Interviewer: The target is the ribosomal RNA adenine methylase transferase N-terminal domain-containing protein from a Marinimicrobia bacterium.

Its sequence is: MIFWLIEQLDFWSDAYIMMQREVAERLIADVGTKQYGRISVVTSVYLKKKICLNIPPEVFYPKPKVRSSLVKFTKRTKSIVRDAEFVKFNNLVRTAFSMRRKMIKNTLAGYDFSSEVKNSIDFTRRPETISPKEFAFLTKSIL

The starting minibinder is: EKELGDNLRVYGASASADGDDDDMDLVVLRDADAEEEEDEEEEEKKIIELILEYIIDNFFGGNESNYDLLKKLLQ

Designer: Every structure and every effect on binding here comes from computation rather than measurement.

Interviewer: The first variant swaps binder Asp23 to Ala, Leu29 to Phe, Arg30 to Gln and Leu73 to Ile. What happens?

Designer: Leu29 rests against target Trp4, Trp12 and Ala15, and Arg30 forms a salt bridge with target Asp14. Leu73 meets target Pro56, while Asp23 makes only glancing contact. The set is computed to be unfavorable. No reliable pose emerges, so I can't single out a cause.

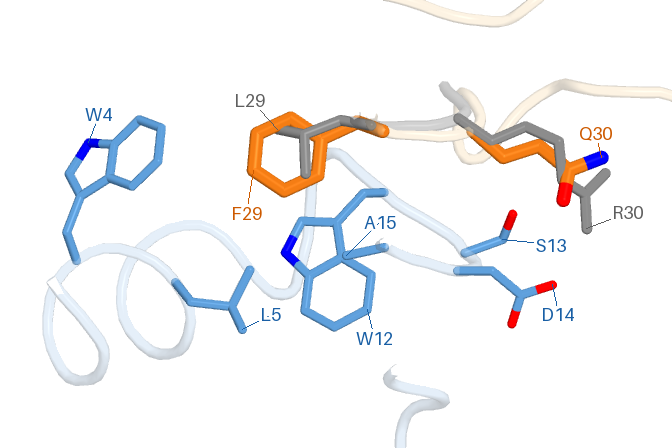
Binder Leu29 to Phe and Arg30 to Gln, with old side chains gray, new ones orange, and target residues including Trp4, Trp12 and Asp14 blue. Here and below, any dashes link polar atoms that lie close in one sampled model; the description keeps to bonds found in a majority of the models.

Interviewer: What about binder Asp21 to Ser, Met24 to Ile, Ile48 to Trp and Leu74 to Phe?

Designer: In that order, the old residues graze target Gln20 and lie against target Met1, Cys52 and Leu53. The variant is predicted to destabilize the complex greatly, and its placement is uncertain. Tryptophan may be too bulky, but that swap isn't isolated.

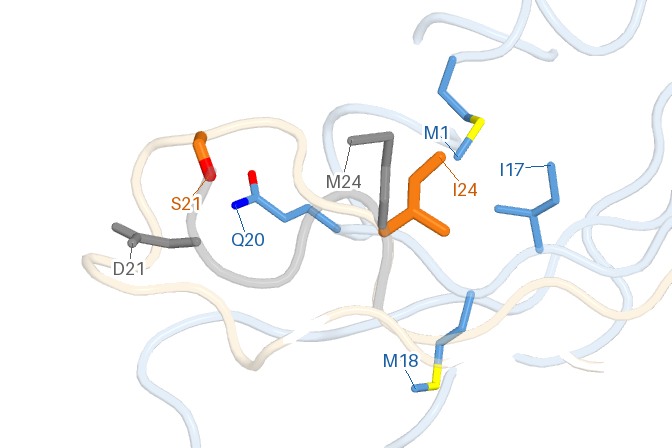
Binder Met24 to Ile and Asp21 to Ser, with target Met1, Ile17, Met18 and Gln20.

Interviewer: And binder Glu1 to Asp, Met24 to Ala, Asp25 to Ser and Asn66 to Ser?

Designer: Met24 covers target Met1, Asp25 on the third strand skims target Met18, and the other two have no lasting contact. This is computed to be favorable and becomes the baseline. Ser25 pairs its backbone with target Met18, while Ser66 hydrogen-bonds to the backbone of target Glu58 and touches target Val59. Those bonds may outweigh the packing that binder Phe60 loses against target Phe60 and Tyr61.

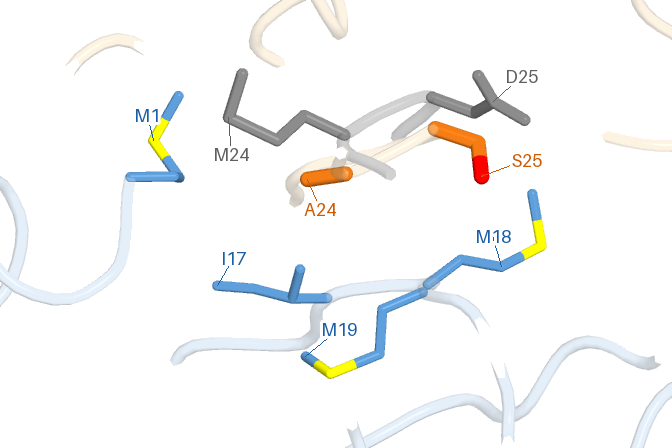
Binder Met24 to Ala and Asp25 to Ser, with target Met1, Ile17, Met18 and Met19.

Interviewer: Next come binder Asp20 to Trp, Ala24 to Leu, Leu29 to Arg and Leu69 to Met.

Designer: Loop residues Asp20 and Ala24 only brush the target, Leu29 sits against its two tryptophans, and Leu69 meets its Pro56. The combination is computed to be strongly unfavorable, with no dependable pose. Putting arginine's charge on a hydrophobic patch is one plausible cause.

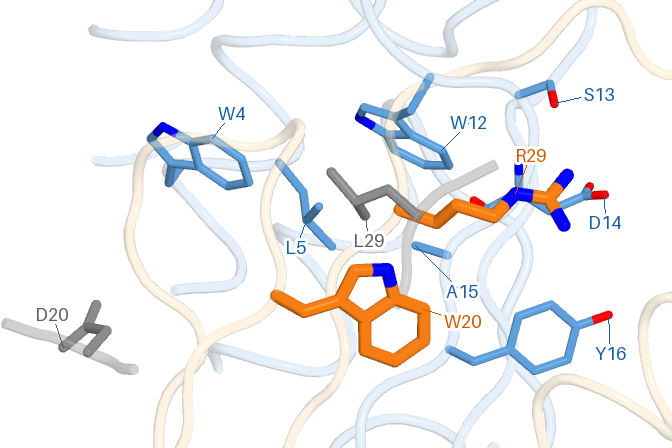
Binder Leu29 to Arg and Asp20 to Trp, overlaid on the earlier pose with target Trp4, Trp12 and Ala15.

Interviewer: What does binder Leu26 to Gln do alone?

Designer: This strand leucine holds target Met18 through both backbone bonding and packing. The swap is predicted to destabilize the complex severely, and the binder can't be placed with confidence. Glutamine offers the same backbone groups, so the nonpolar side chain probably matters.

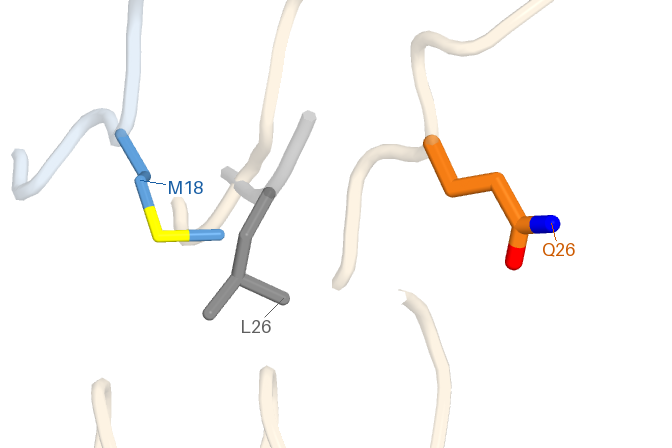
Binder Leu26 to Gln, overlaid on the earlier pose with target Met18.

Interviewer: And binder Ile47 to Thr?

Designer: Ile47, in the first helix, leans on target Tyr16. Threonine is predicted to stabilize the complex and is carried forward. It still touches that tyrosine, while binder Leu70 loses target Val59. The contacts don't explain the gain.

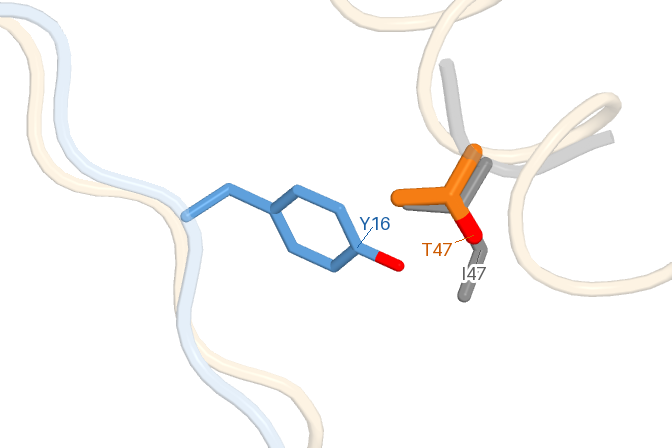
Binder Ile47 to Thr beside target Tyr16.

Interviewer: How does binder Phe60 to Ala fare?

Designer: In the baseline, this loop residue hardly reaches target Tyr61. The swap is computed to be favorable and is kept. Alanine makes only faint contacts, but binder Ser66 gains packing against target Val59 and a hydrogen bond to its backbone. Removing an underused ring may let the neighboring helix settle.

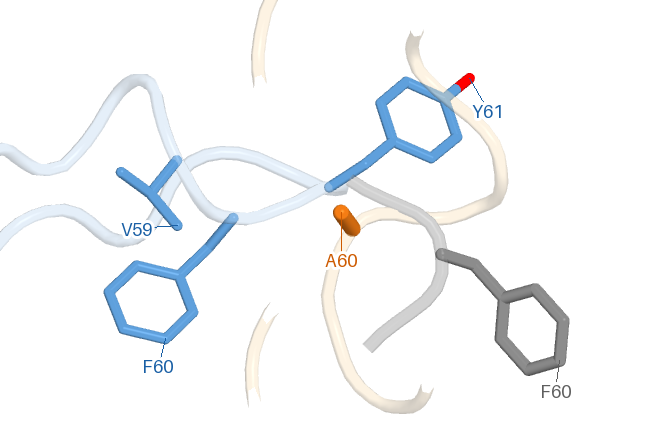
Binder Phe60 to Ala near target Val59, Phe60 and Tyr61.

Interviewer: Now take binder Ile48 to Leu, Leu52 to Ile, Asp68 to Glu and Leu69 to Ile.

Designer: All are helical. Ile48 touches target Cys52, Leu52 meets target Leu53, and Leu69 spans target Pro56, Glu58 and Val59. Asp68 has no regular partner. Together the swaps are predicted to stabilize the complex, and all join the baseline.

Leu48 adds target Tyr16, Ile52 keeps its partner, and Ile69 drops target Glu58. Elsewhere, binder Phe59 gains target Met18 and binder Leu70 gains target Ile55, while binder Ile55 and Leu73 lose target Phe60 and Pro56, respectively. The reshaped hydrophobic face may fit better, though no single swap can take the credit.

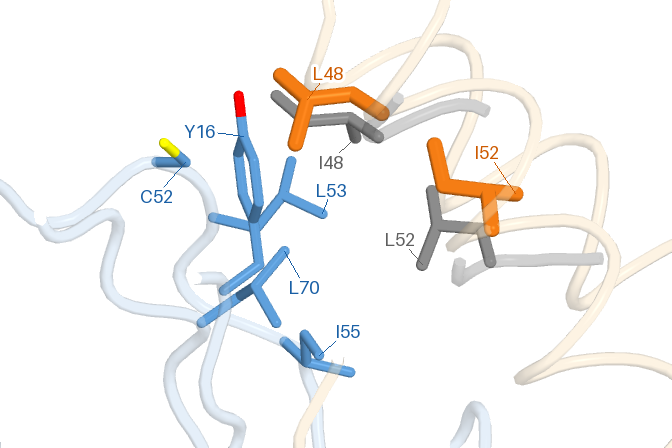
Binder Ile48 to Leu and Leu52 to Ile, with target Tyr16, Cys52 and Leu53.

Interviewer: What about binder Ala17 to Pro?

Designer: This loop alanine has no consistent target contact. The swap is computed to be roughly neutral, so the baseline stands. Proline reaches target Phe60 and Pro64, which shows that extra contact needn't improve a prediction.

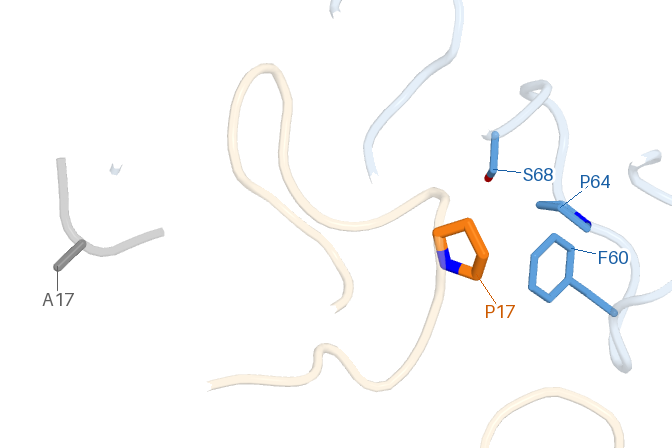
Binder Ala17 to Pro near target Phe60 and Pro64, with the old binder overlaid on the new pose.

Interviewer: And binder Ala15 to Ile, Leu26 to Val, Asp31 to Gln and Leu73 to Phe?

Designer: Ala15 has no steady partner, Leu26 holds target Met18, Asp31's backbone bonds to target Ser13, and Leu73 now meets target Leu53. The variant is computed to be unfavorable. Ile15 gains target Phe60, Phe73 adds target Pro56, and Val26 keeps its contacts. However, binder positions 30 and 31 each lose a bond to target Ser13, and binder Ile55 and Phe59 leave target Met18. Those losses may outweigh the additions.

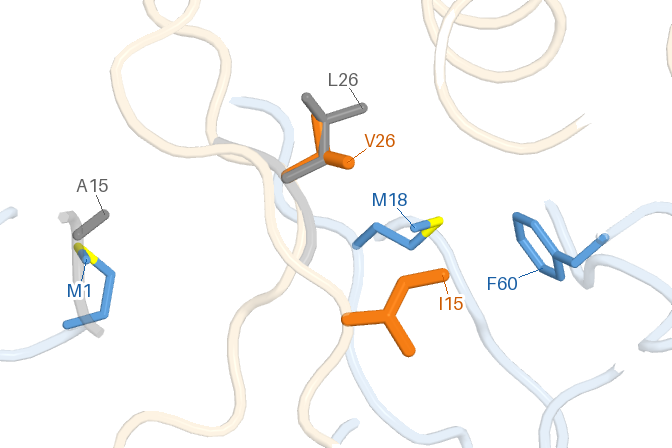
Binder Leu26 to Val and Ala15 to Ile, with target Met1, Met18 and Phe60.

Interviewer: What follows from binder Asp22 to Met, Ser25 to Ile, Arg30 to His and Ile69 to Met?

Designer: Asp22 grazes target Val23, Ser25 bonds to target Met18, Arg30 pairs with target Asp14, and Ile69 covers target Pro56 and Val59. The set is predicted to destabilize the complex greatly. Met22 and Ile25 add packing, but the salt bridge and serine's side-chain hydrogen bond disappear. Met69 also loses target Val59, and binder Leu29 loses target Trp4. The missing polar interactions are plausible contributors.

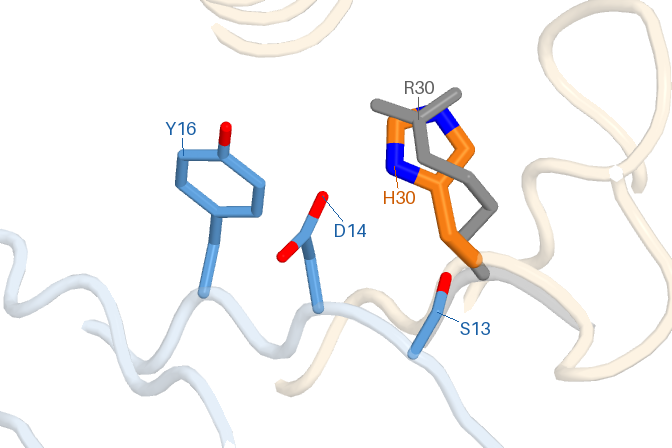
Binder Arg30 to His, with target Ser13, Asp14 and Tyr16.

Interviewer: And binder Glu37 to Asp?

Designer: Glu37 lies in a loop with no persistent target contact. The complex is predicted to be about as stable as before, and the swap isn't kept. Aspartate retains the charge and likewise finds no partner.

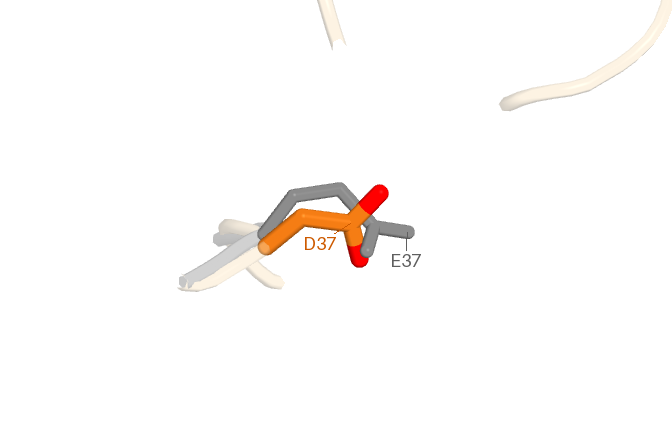
Binder Glu37 to Asp, with no target residue near enough to draw.

Interviewer: How about binder Asp23 to Ala, Val27 to Trp, Ile52 to Tyr and Phe59 to Val?

Designer: Asp23 skims target Met19, Val27 meets target Ile17, and Ile52 meets target Leu53. Phe59 rests on target Met18 and Phe60 and pairs its backbone with target Tyr61. This variant is computed to be unfavorable. Trp27 adds target Met1, but Tyr52 loses steady contact, Val59 keeps only target Phe60, and binder Ser25 loses its bonds to target Met18. Looser helix packing and shorter strand pairing could both contribute.

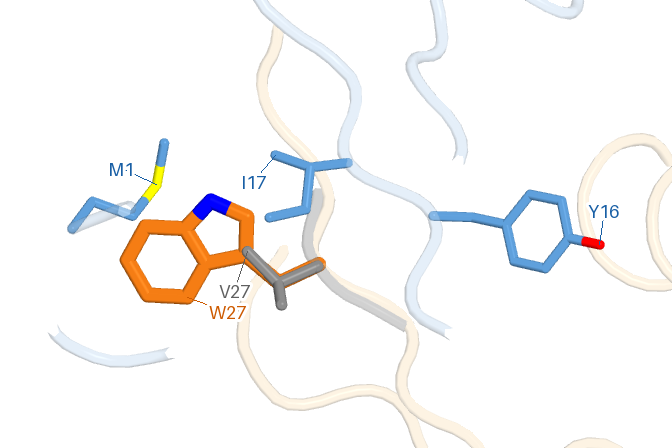
Binder Val27 to Trp, with target Met1, Tyr16 and Ile17.

Interviewer: What does binder Arg30 to Tyr do alone?

Designer: Arg30 pairs its backbone with target Ser13 and Asp14, makes a further hydrogen bond to that serine, and forms the salt bridge. Tyrosine is computed to be strongly unfavorable. Backbone pairing and packing survive, but the further bond and the bridge go. Histidine loses the same interactions, so a positive charge facing target Asp14 probably matters.

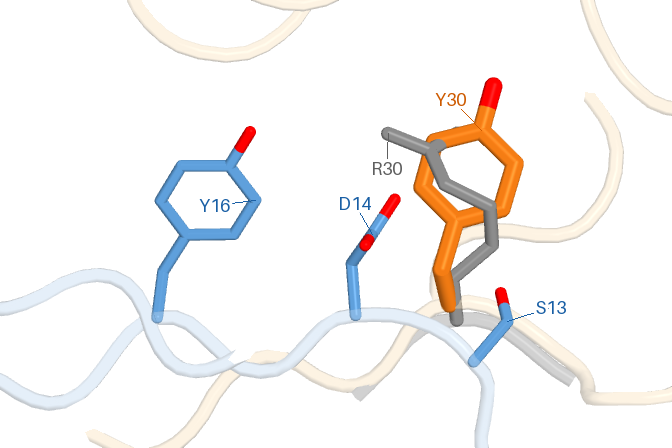
Binder Arg30 to Tyr, with target Ser13, Asp14 and Tyr16.

Interviewer: And binder Asp21 to Ser by itself?

Designer: Asp21 now just brushes target Val23. The swap is computed to make little difference and is left out. Serine has no lasting contact, and binder Ala24 slips off target Met1. This suggests the earlier variant containing Ser21 suffers from its other swaps, though the baseline differs.

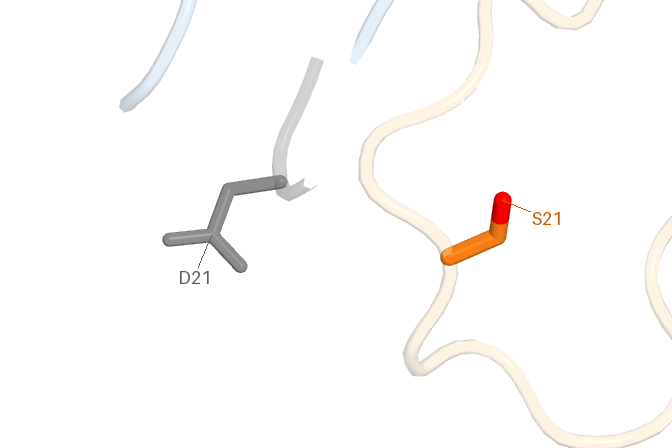
Binder Asp21 to Ser, with the old binder overlaid on the new pose and no target residue near enough to draw.

Interviewer: Consider binder Leu29 to Phe, Arg30 to Val, Ile51 to Arg and Ile55 to Tyr.

Designer: Leu29 and Arg30 hold the target's tryptophan patch and Asp14. Ile51 lies against target Tyr16 and Leu70, and binder Ile55 against target Met18. These swaps are predicted to destabilize the complex severely, leaving no trustworthy pose. Removing the bridging arginine and putting charge into a hydrophobic contact are both reasonable suspects.

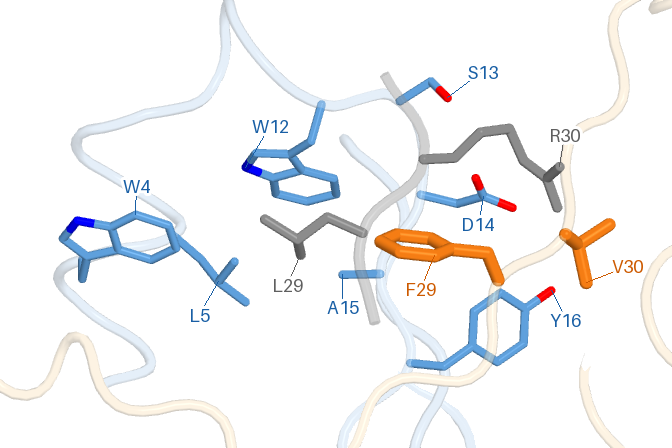
Binder Leu29 to Phe and Arg30 to Val, overlaid on the earlier pose with target Trp4, Trp12 and Asp14.

Interviewer: What about binder Asp18 to Leu, Val28 to Phe, Asp31 to Tyr and Phe59 to Trp?

Designer: The first three hydrogen-bond to target Met1, Tyr16 and Ser13, respectively, and Phe59 spans target Met18, Phe60 and Tyr61. The result is computed to be unfavorable. Phe28 adds packing against target Tyr16 and Leu70, but Leu18 and Tyr31 lose their predecessors' bonds, and binder Trp59 and Ile55 leave target Met18. The larger rings apparently don't repay those losses.

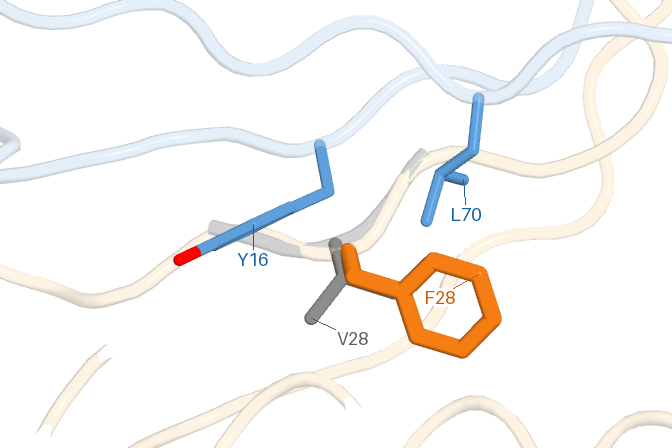
Binder Val28 to Phe, with target Tyr16 and Leu70.

Interviewer: Which design comes out best overall?

Designer: It is the baseline carrying Glu1 to Asp, Met24 to Ala, Asp25 to Ser, Ile47 to Thr, Ile48 to Leu, Leu52 to Ile, Phe60 to Ala, Asn66 to Ser, Asp68 to Glu and Leu69 to Ile. It is computed to be far more favorable than the start, with a confidently predicted interface.

Its sequence is: DKELGDNLRVYGASASADGDDDDASLVVLRDADAEEEEDEEEEEKKTLELIIEYIIDNFAGGNESSYEILKKLLQ

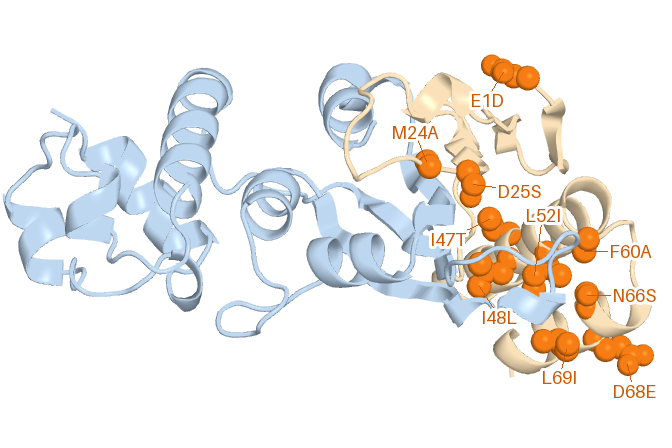
The whole final complex, with the target pale blue, the binder pale orange, and side chains that differ from the start as orange spheres.

Interviewer: So what does this target want from a binder?

Designer: The predictions favor binder residues 25 to 32 pairing their backbone along the target from Met18 to Phe11. Single swaps give the clearest support to nonpolar Leu26 against target Met18 and positive Arg30 against target Asp14. The favored strand also has a small hydrogen-bonding serine at 25 and leucine at 29 on the target's tryptophans.

On the helices, the favored design places aliphatic side chains at binder positions 48, 51, 52, 55, 69, 70 and 73, and phenylalanine at 59. Binder Ser66 bonds to the target's backbone, and binder Glu44 bridges to target Lys50 and Lys72. These preferences rest on grouped swaps or contacts alone, whereas the smaller binder residues Thr47 and Ala60 each help in isolation.

The predictions argue against making binder position 26 polar or removing the charge at 30. More tentatively, they discourage charge at 29 or 51, and extra bulk that comes at the cost of hydrogen bonds or packing around target Met18.